# A nanobody against a DUF4376 domain, change by change

We start with a nanobody of 114 residues resting against the helices of a DUF4376 domain-containing protein from an uncultured Paraglaciecola species. Every structure and binding outcome here comes from computer prediction, with nothing measured at the bench.

The target: QKILELQAAYAAEIYANIDYDSKTWVADELAQEILAKVLSPGSVPLTQHWRDATETNYTVTHIYLQGLALAILTRNAPAEANLNSKVTLVNSATTEEAVNAITY

The starting nanobody, numbered sequentially along its chain: QVQLQESGGGLVQAGGSLRLSCAASGSLSSFNYMGWYRQAPGKQREFVAISFAGLTAYAGSVKGRFTISRDNAKNTVYLQMNSLEPEDTAVYYCNVRKGRQLYWGQGTQVTVSA

Backbone model:
């Protein structure tokens, strides 16, 4: 149960909207899957339509999306380690009280 | 479900180099995110190098010295570590992510002696 709570907090962090270039962008699971496909090696580097958090569409270059993806990647990397650390603490705890004290 | 196995760790003198390998038991082609992390005794695991769709990012302490790469034919991710320092001593873990599911390897020890 505690592990599910930690995983939910992790998911909320890694898929949260992200500030980039003075705009707030949707960075949910679908957006990141599309970024991975558009940016994959071998993909044609075309301009794209990309939506900010207010549902406004912008025409953006391939290089712009690389910058956005790097911002997301940089935010999410520490989250990977944090989840692992908290799950490790849960698995090593010997009391319910110790488990309950662990927070994301 | 995927299993990851790191290798290539060991004891090396400061200034030396090592190349770590992370072999996957399943196809890595479905993973958009791959990374190397490390954990020194008594410390939290920290990111070292990450790759997303061909983009790479590095922790500041290793930038310019470490390089993440992959060999698609071998289904393997690498970490080339140059100019090693004693502060790089840690257990190194690779990971991959599919959606919300993280997969970690068991780790390989790197020890850098003065």
């Amino acid at each position: 149960q505690k592990i599910l709570e930690l995983q939910a907090a992790y998911a909320a962090e890694i898929y949260a909207n992200i500030d980039y270039d003075s705009k707030t962008w949707v960075a949910d699971e679908l957006a990141q899957e599309i970024l991975a496909k558009v940016l994959s090696p071998g993909s044609v580097p075309l301009t794209q339509h990309w939506r900010d958090a207010t549902e406004t569409n912008y025409t953006v270059t391939h290089i712009y999306l690389q910058g956005l993806a790097l911002a997301i990647l940089t935010r999410n990397a520490p989250a990977e380690a944090n989840l692992n650390s908290k799950v490790t603490l849960v698995n090593s705890a010997t009391t319910e009280e110790a488990v309950n004290a662990i927070t994301y | 479900q995927v299993q990851l196995q790191e290798s290539g760790g060991g004891l090396v003198q400061a200034g030396g180099s090592l190349r770590l390998s992370c072999a996957a038991s399943g196809s890595l082609s479905s993973f958009n995110y791959m990374g190397w992390y490390r954990q020194a005794p008594g410390k939290q695991r920290e990111f070292v190098a990450i790759s997303f769709a061909g983009l790479t990012a590095y922790a500041g302490s290793v930038k310019g010295r470490f390089t993440i790469s992959r060999d698609n034919a071998k289904n393997t991710v690498y970490l080339q570590m140059n100019s090693l320092e004693p502060e790089d001593t840690a257990v190194y873990y690779c990971n991959v992510r599919k959606g919300r599911q993280l997969y970690w390897g068991q780790g390989t020890q790197v020890t850098v002696s003065a």

The binder's CDR2 lays F52, A53 and L55 against a greasy patch that includes target L35, A36, L39, L70 and L73. Its CDR3 is more polar, with R97 and R100 pairing with target E80 and E29. Framework residues Y37, R45, F47 and W104 cover the helix from target A77 to N84.

Each trial is compared with the best design so far, which we call the template. The residues being changed always belong to the binder.

## Trial 1: Y33T, L55F, G99E

Y33 touches target L73 and E80, L55 touches Q66 and L70, and G99's backbone hydrogen-bonds to Y15. The predicted effect on binding is strongly unfavorable. No reliable pose emerges, so we cannot assign blame, though a glutamate near target E29 might be repelled.

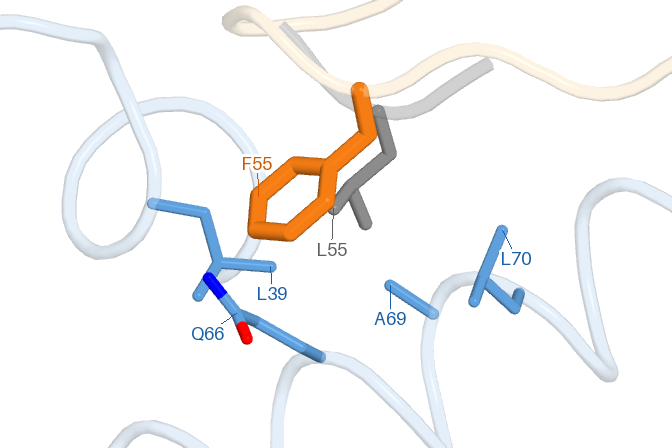
L55F, overlaid on the template's pose near target Q66 and L70, with the old side chain gray, the new one orange and target residues blue. Dashes in these pictures mark polar contacts in a single prediction; the description keeps to bonds found in a majority of the models.

## Trial 2: L55F, A57L, L102F

L55 meets target Q66 and L70, A57 grazes L73, and L102 rests on E80. On this prediction, the changes would make binding much weaker. The pose is again uncertain. Both trials share L55F, which suggests, without proving, that a ring fits poorly there.

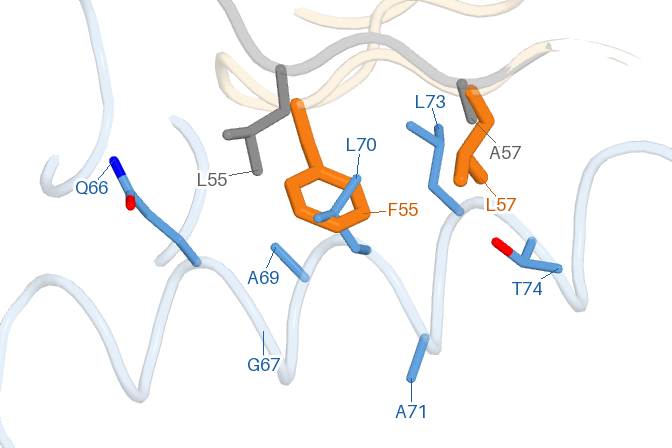
L55F and A57L, overlaid on the template's pose near target L70 and L73.

## Trial 3: A53L, R97K, L102F

A53 sits against target A36 and L39, R97 forms a salt bridge with E80, and L102 touches that same glutamate. In predicted binding, this is a step backward. The pose shifts: L53 trades A36 for Q66, F102 spreads along the helix from L73 to E80, and K97 touches L73 without the salt bridge. Keeping the charge is apparently not enough, though the larger hydrophobic residues may have caused the shift.

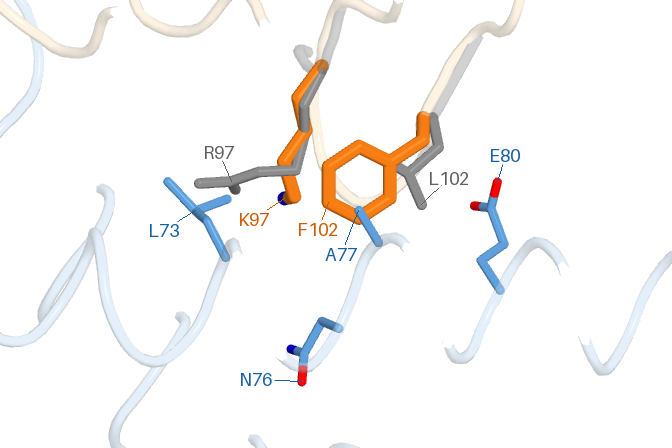
L102F and R97K near target L73 and E80, with the old binder overlaid on the new pose.

## Trial 4: L55I, R97G, R100Q

L55 contacts target Q66 and L70, while R97 pairs with E80 and R100 with E29. The changes are predicted to reduce affinity sharply. The binder finds no dependable placement, plausibly because both arginine salt bridges are removed at once.

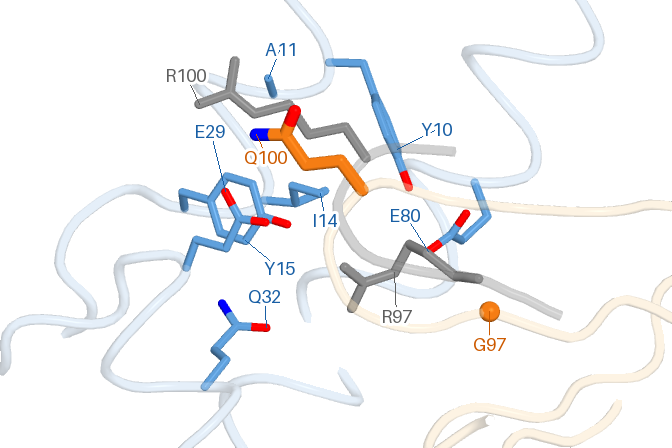
R100Q and R97G, overlaid on the template's pose near target E29 and E80.

## Trial 5: I50V, N95Y, L102F

I50 lies against target L73 and A77, N95 brushes E80, and L102 rests on it. This variant is modelled as a weaker binder than the template. Y95 hydrogen-bonds to E80 and F102 reaches N84, but V50 lets go of A77. Binder Y33 also leaves L73 and E80, and Y37 swaps its bond to A77's backbone for one to N84. The added rings may be unsettling their neighbors.

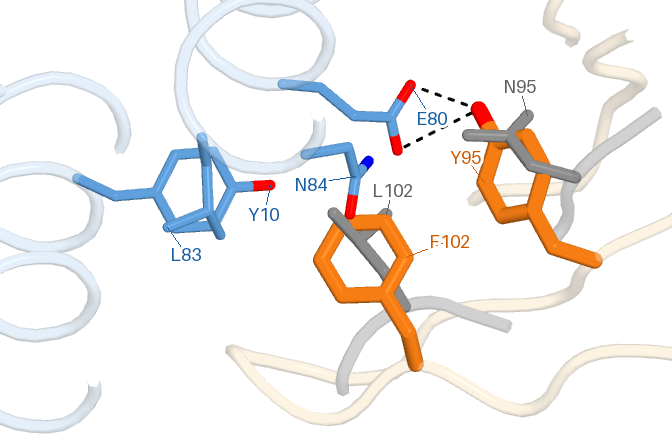
L102F and N95Y beside target E80 and N84.

## Trial 6: F52Y, L55H, N95K

F52 nestles among target L35, A36, A69 and L73, L55 covers Q66 and L70, and N95 skims E80. The computed effect on binding is very unfavorable, and the pose is unresolved. A likely cost is bringing polar groups into the greasy patch.

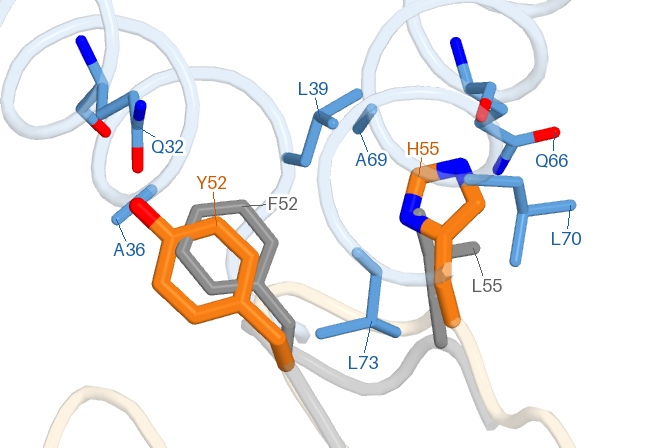
F52Y and L55H, overlaid on the template's pose near target A36, L70 and L73.

## Trial 7: Y33R, F52D, A53S

Y33 touches target L73 and E80, F52 fills the hydrophobic patch, and A53 meets A36 and L39. We would expect far weaker binding from this prediction. No convincing pose remains. Aspartate is the natural suspect, since burying a charge among leucines and alanines is expensive.

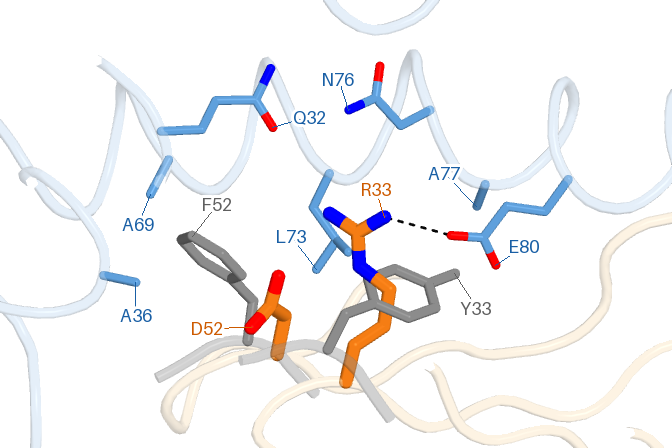
F52D and Y33R near target A36, L73 and E80.

## Trial 8: G54S, A57L, K98R

G54 only grazes target P41, A57 only grazes L73, and K98 has no steady partner. In predicted binding, this is an improvement, and all three changes enter the template.

S54 now hydrogen-bonds to the backbone of target L39, including through its own backbone, and rests against P41. L57 settles onto L73 as binder I50 gives up that contact, and R98 still has no regular partner. The gain probably comes from securing the edges of the CDR2 patch while leaving its center intact. Notice that A57L was also in trial 2: a poor combination need not condemn each member.

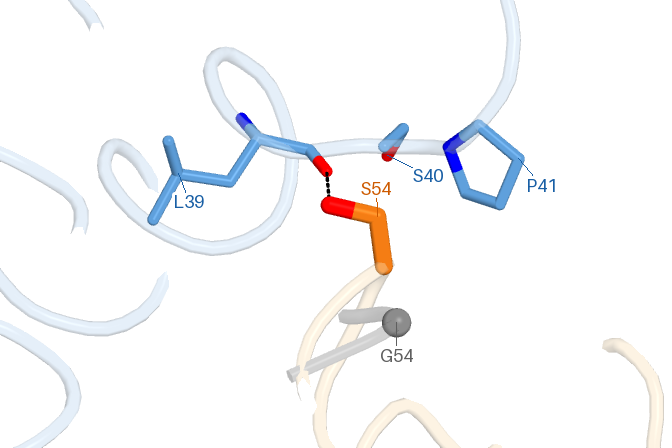
G54S beside target L39, S40 and P41.

## Trial 9: N32W, R97L, R100I

N32 touches target A36, R97 pairs with E80, and R100 now leans on A11. Compared with the new template, this set is predicted to lose a great deal of affinity. Its placement is unreliable, perhaps because leucine cannot replace arginine's charge and hydrogen bonds.

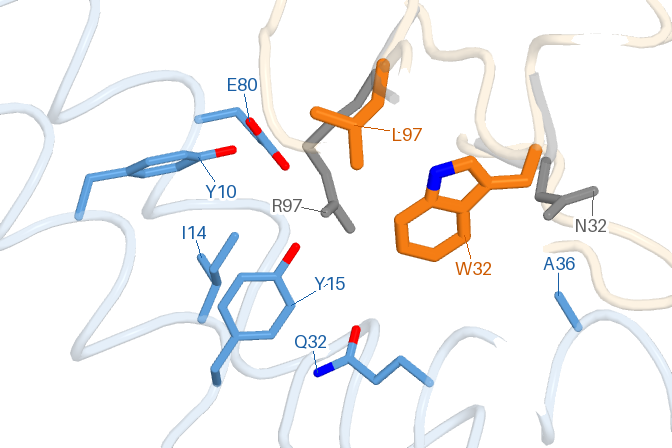
N32W and R97L, overlaid on the template's pose near target Q32, A36 and E80.

## Trial 10: Y33N, F52Y, R100W

Y33 contacts target L73 and E80, F52 contacts L35, A36 and L73, and R100 contacts A11. The variant comes out as a much weaker binder in the prediction, with no settled pose. As in trial 6, F52Y is present, so even an added hydroxyl may be unwelcome there.

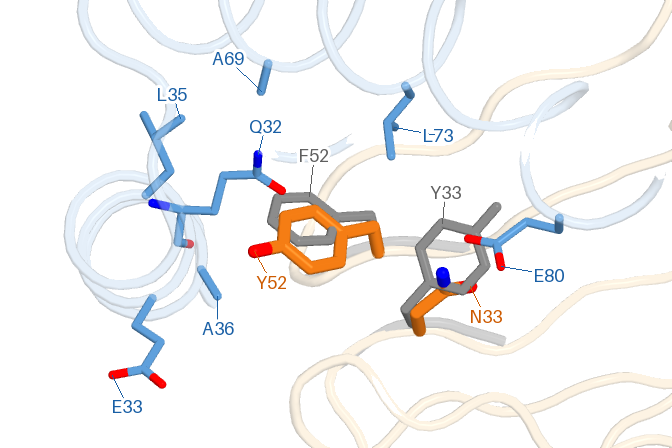
F52Y and Y33N, overlaid on the template's pose near target L35, A36 and L73.

## Trial 11: N32L, Y33T, Q101D

N32 touches target A36, Y33 lies across L73 and E80, and Q101 has no lasting contact. The predicted effect on binding is favorable, and all three changes are carried forward.

L32 moves against target Q32 and E33, T33 only skims the tyrosine's former partners, and D101 remains without steady contact. Meanwhile, binder Y37 and N95 gain hydrogen bonds to E80, and R45 fits against N84. Removing the bulky ring may let polar groups close around E80, although no trial isolates that change. Y33T also appeared in trial 1, so its company seems to matter.

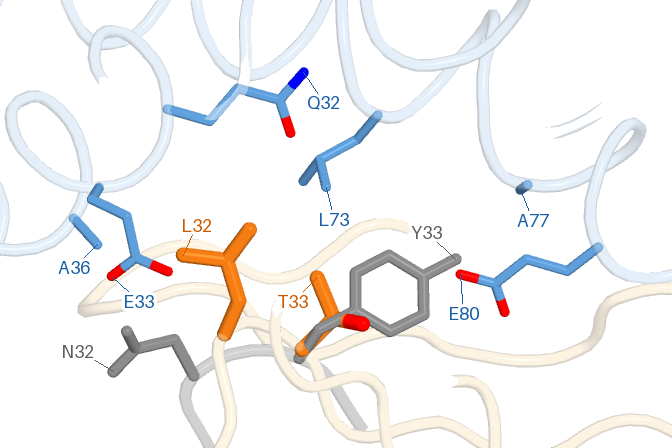
Y33T and N32L near target Q32, E33, L73 and E80.

## Trial 12: L57N, R97S, G99Y

In this template, L57 covers target L73 and T74. R97 touches I14, hydrogen-bonds to Y15 and Q32, and pairs with E80, while G99's backbone bonds to Y15. On this prediction, binding would become far weaker. No trustworthy pose is found. Serine is probably too short to link those helices as arginine does, and tyrosine may crowd the loop.

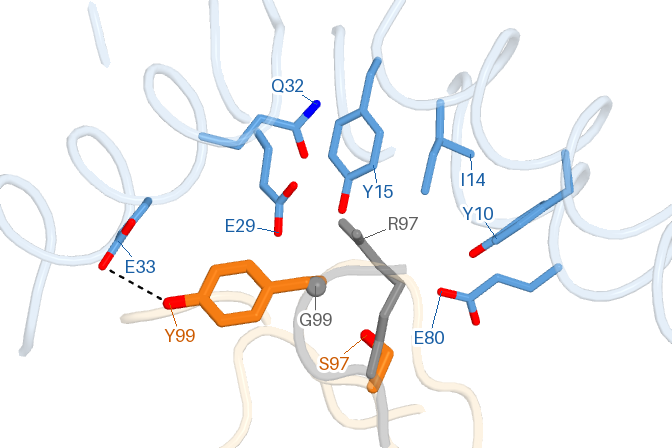
R97S and G99Y near target Y15, Q32 and E80.

## Trial 13: L57T, G99A, L102K

L57 rests on target L73 and T74, G99 bonds to Y15, and L102 lies against Y10 and E80. In modelled binding, this is a long step backward.

Here we do have a pose. T57 keeps only L73, A99 keeps the Y15 bond and touches E29, and K102 trades E80 for L83. Binder R100 gains a salt bridge to E29, but R97's salt bridge and Y37's hydrogen bond to E80 both disappear. Disrupting the contacts around E80 seems the likeliest cost.

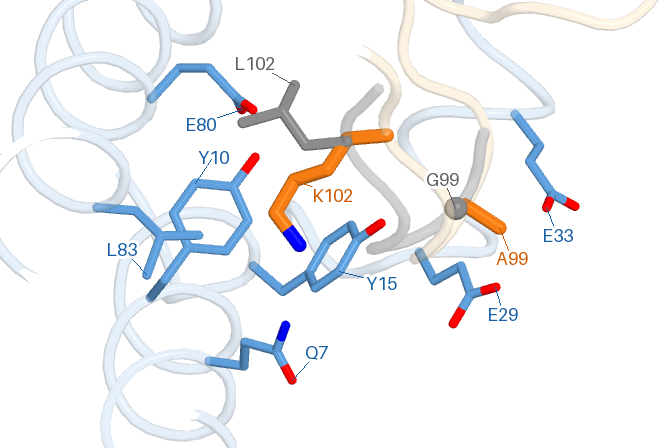
L102K and G99A near target Y10, Y15, E29 and E80.

## Trial 14: L32T, F52A, S54R

L32 meets target Q32 and E33, F52 occupies the greasy patch, and S54 bonds to L39's backbone. The changes are predicted to lower affinity greatly, leaving the pose undetermined. Alanine would leave a hollow where the ring was, and arginine may not fit the serine's niche.

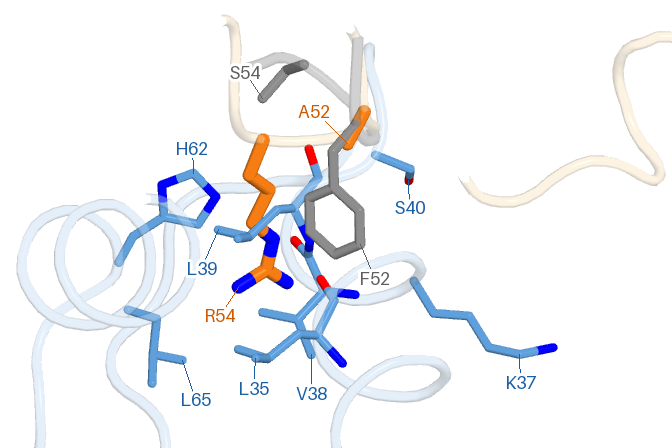
F52A and S54R, overlaid on the template's pose near target L35, L39 and S40.

## Trial 15: L55N, R97E, L102E

L55 touches target Q66 and L70, R97 pairs with E80, and L102 touches Y10 and E80. This is computed to be a far weaker binder, and it cannot be placed with confidence. The new glutamates would face target E80, so repulsion is a reasonable explanation.

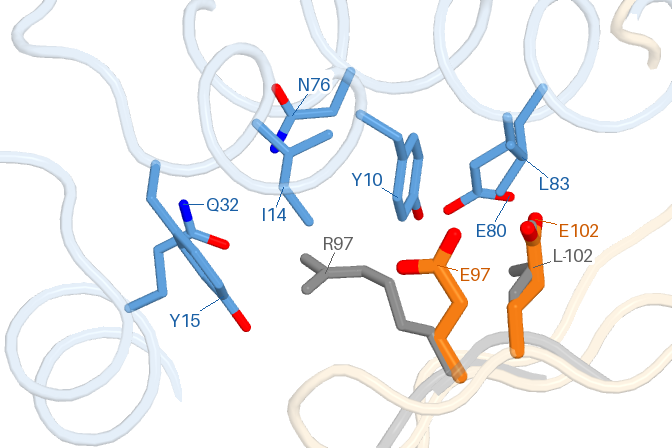
R97E and L102E, overlaid on the template's pose near target Y10 and E80.

## Trial 16: A53Y, L57F, L102M

A53 tucks against target A36 and L39, L57 against L73 and T74, and L102 against Y10 and E80. The predicted effect is heavily unfavorable, with no clear pose. Tyrosine may simply be too large for the alanine's space.

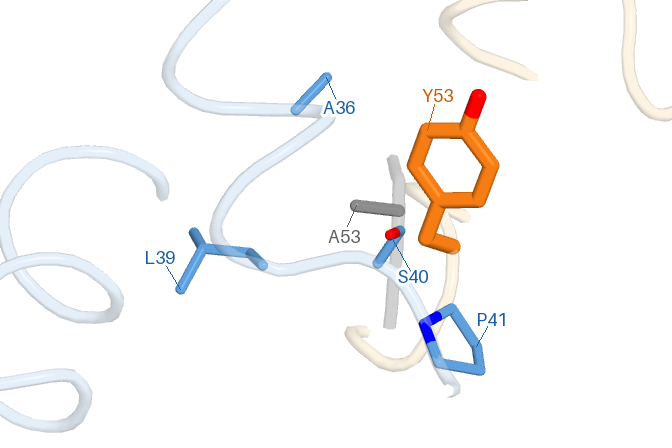
A53Y beside target A36, L39 and P41.

## Trial 17: L32N, S54G, D101Q

These changes restore starting residues. L32 currently touches target Q32 and E33, S54 bonds to L39, and D101 has no steady partner. On this prediction, binding would be weaker.

N32 returns to A36, and G54 loses the L39 hydrogen bonds. Binder R97 also leaves I14, and R100 loses a backbone bond to Y15. This suggests that the earlier gains owe something to at least one of L32, S54 and D101.

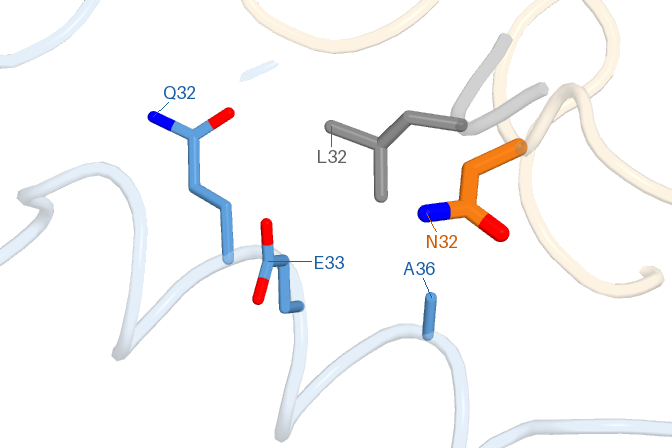
L32N near target Q32, E33 and A36.

## Trial 18: I50V, F52G, L57T

I50 touches target A77, F52 sits among L35, A36, A69 and L73, and L57 covers L73 and T74. Predicted binding falls far behind the template, and no firm pose is found. All three side chains shrink, which probably strips away much of CDR2's hydrophobic contact.

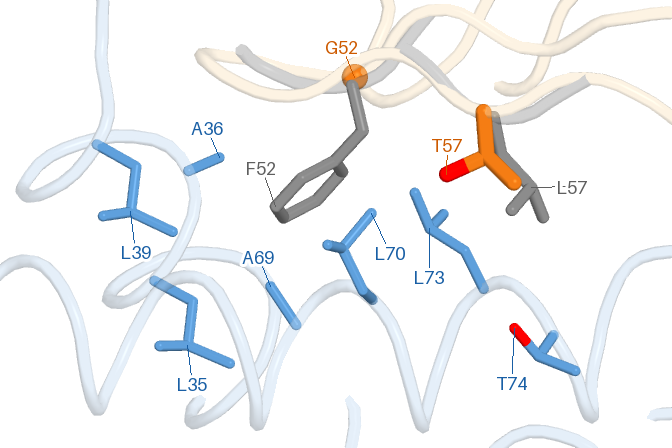
F52G and L57T, overlaid on the template's pose near target A36, L73 and T74.

## What this target wants from a binder

The best design is the template from trial 11, carrying N32L, Y33T, G54S, A57L, K98R and Q101D. It has a confidently modelled interface and is predicted to bind far better than the start.

Its sequence: QVQLQESGGGLVQAGGSLRLSCAASGSLSSFLTMGWYRQAPGKQREFVAISFASLTLYAGSVKGRFTISRDNAKNTVYLQMNSLEPEDTAVYYCNVRRGRDLYWGQGTQVTVSA

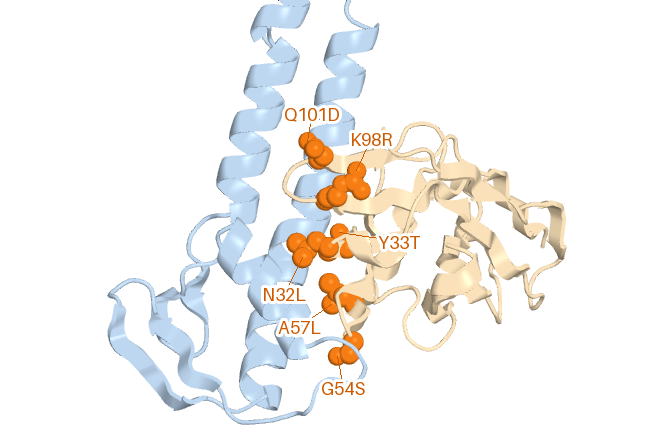
The final complex, with the target pale blue, the binder pale orange and side chains that differ from the start as orange spheres.

Every trial bundles changes, so our lessons about single positions are inferences. The predictions favor a close-fitting hydrophobic CDR2: F52 among target L35, A36, A69 and L73, a small A53 beside L39, and leucines at binder positions 55 and 57 over L70 and L73. At its edge, they favor a small hydrogen-bonding residue, S54, against the backbone of L39.

Around target E80, they favor a polar network. Binder R97 supplies the salt bridge and reaches Y15 and Q32, Y37 and N95 add hydrogen bonds, and L102 lies alongside. A compact T33 paired with L32 suits this arrangement. G99 and R100 hold target Y15 through their backbones, while framework R45, F47 and W104 support the helix at A77 and N84.

The predictions argue against shrinking F52 or making it polar, adding bulk at binder positions 53 or 99, and placing acids opposite E80. Every variant that replaces F52, L55, R97 or L102 is predicted to bind less well, so the predictions favor keeping those anchors and building on the loosely engaged positions beside them.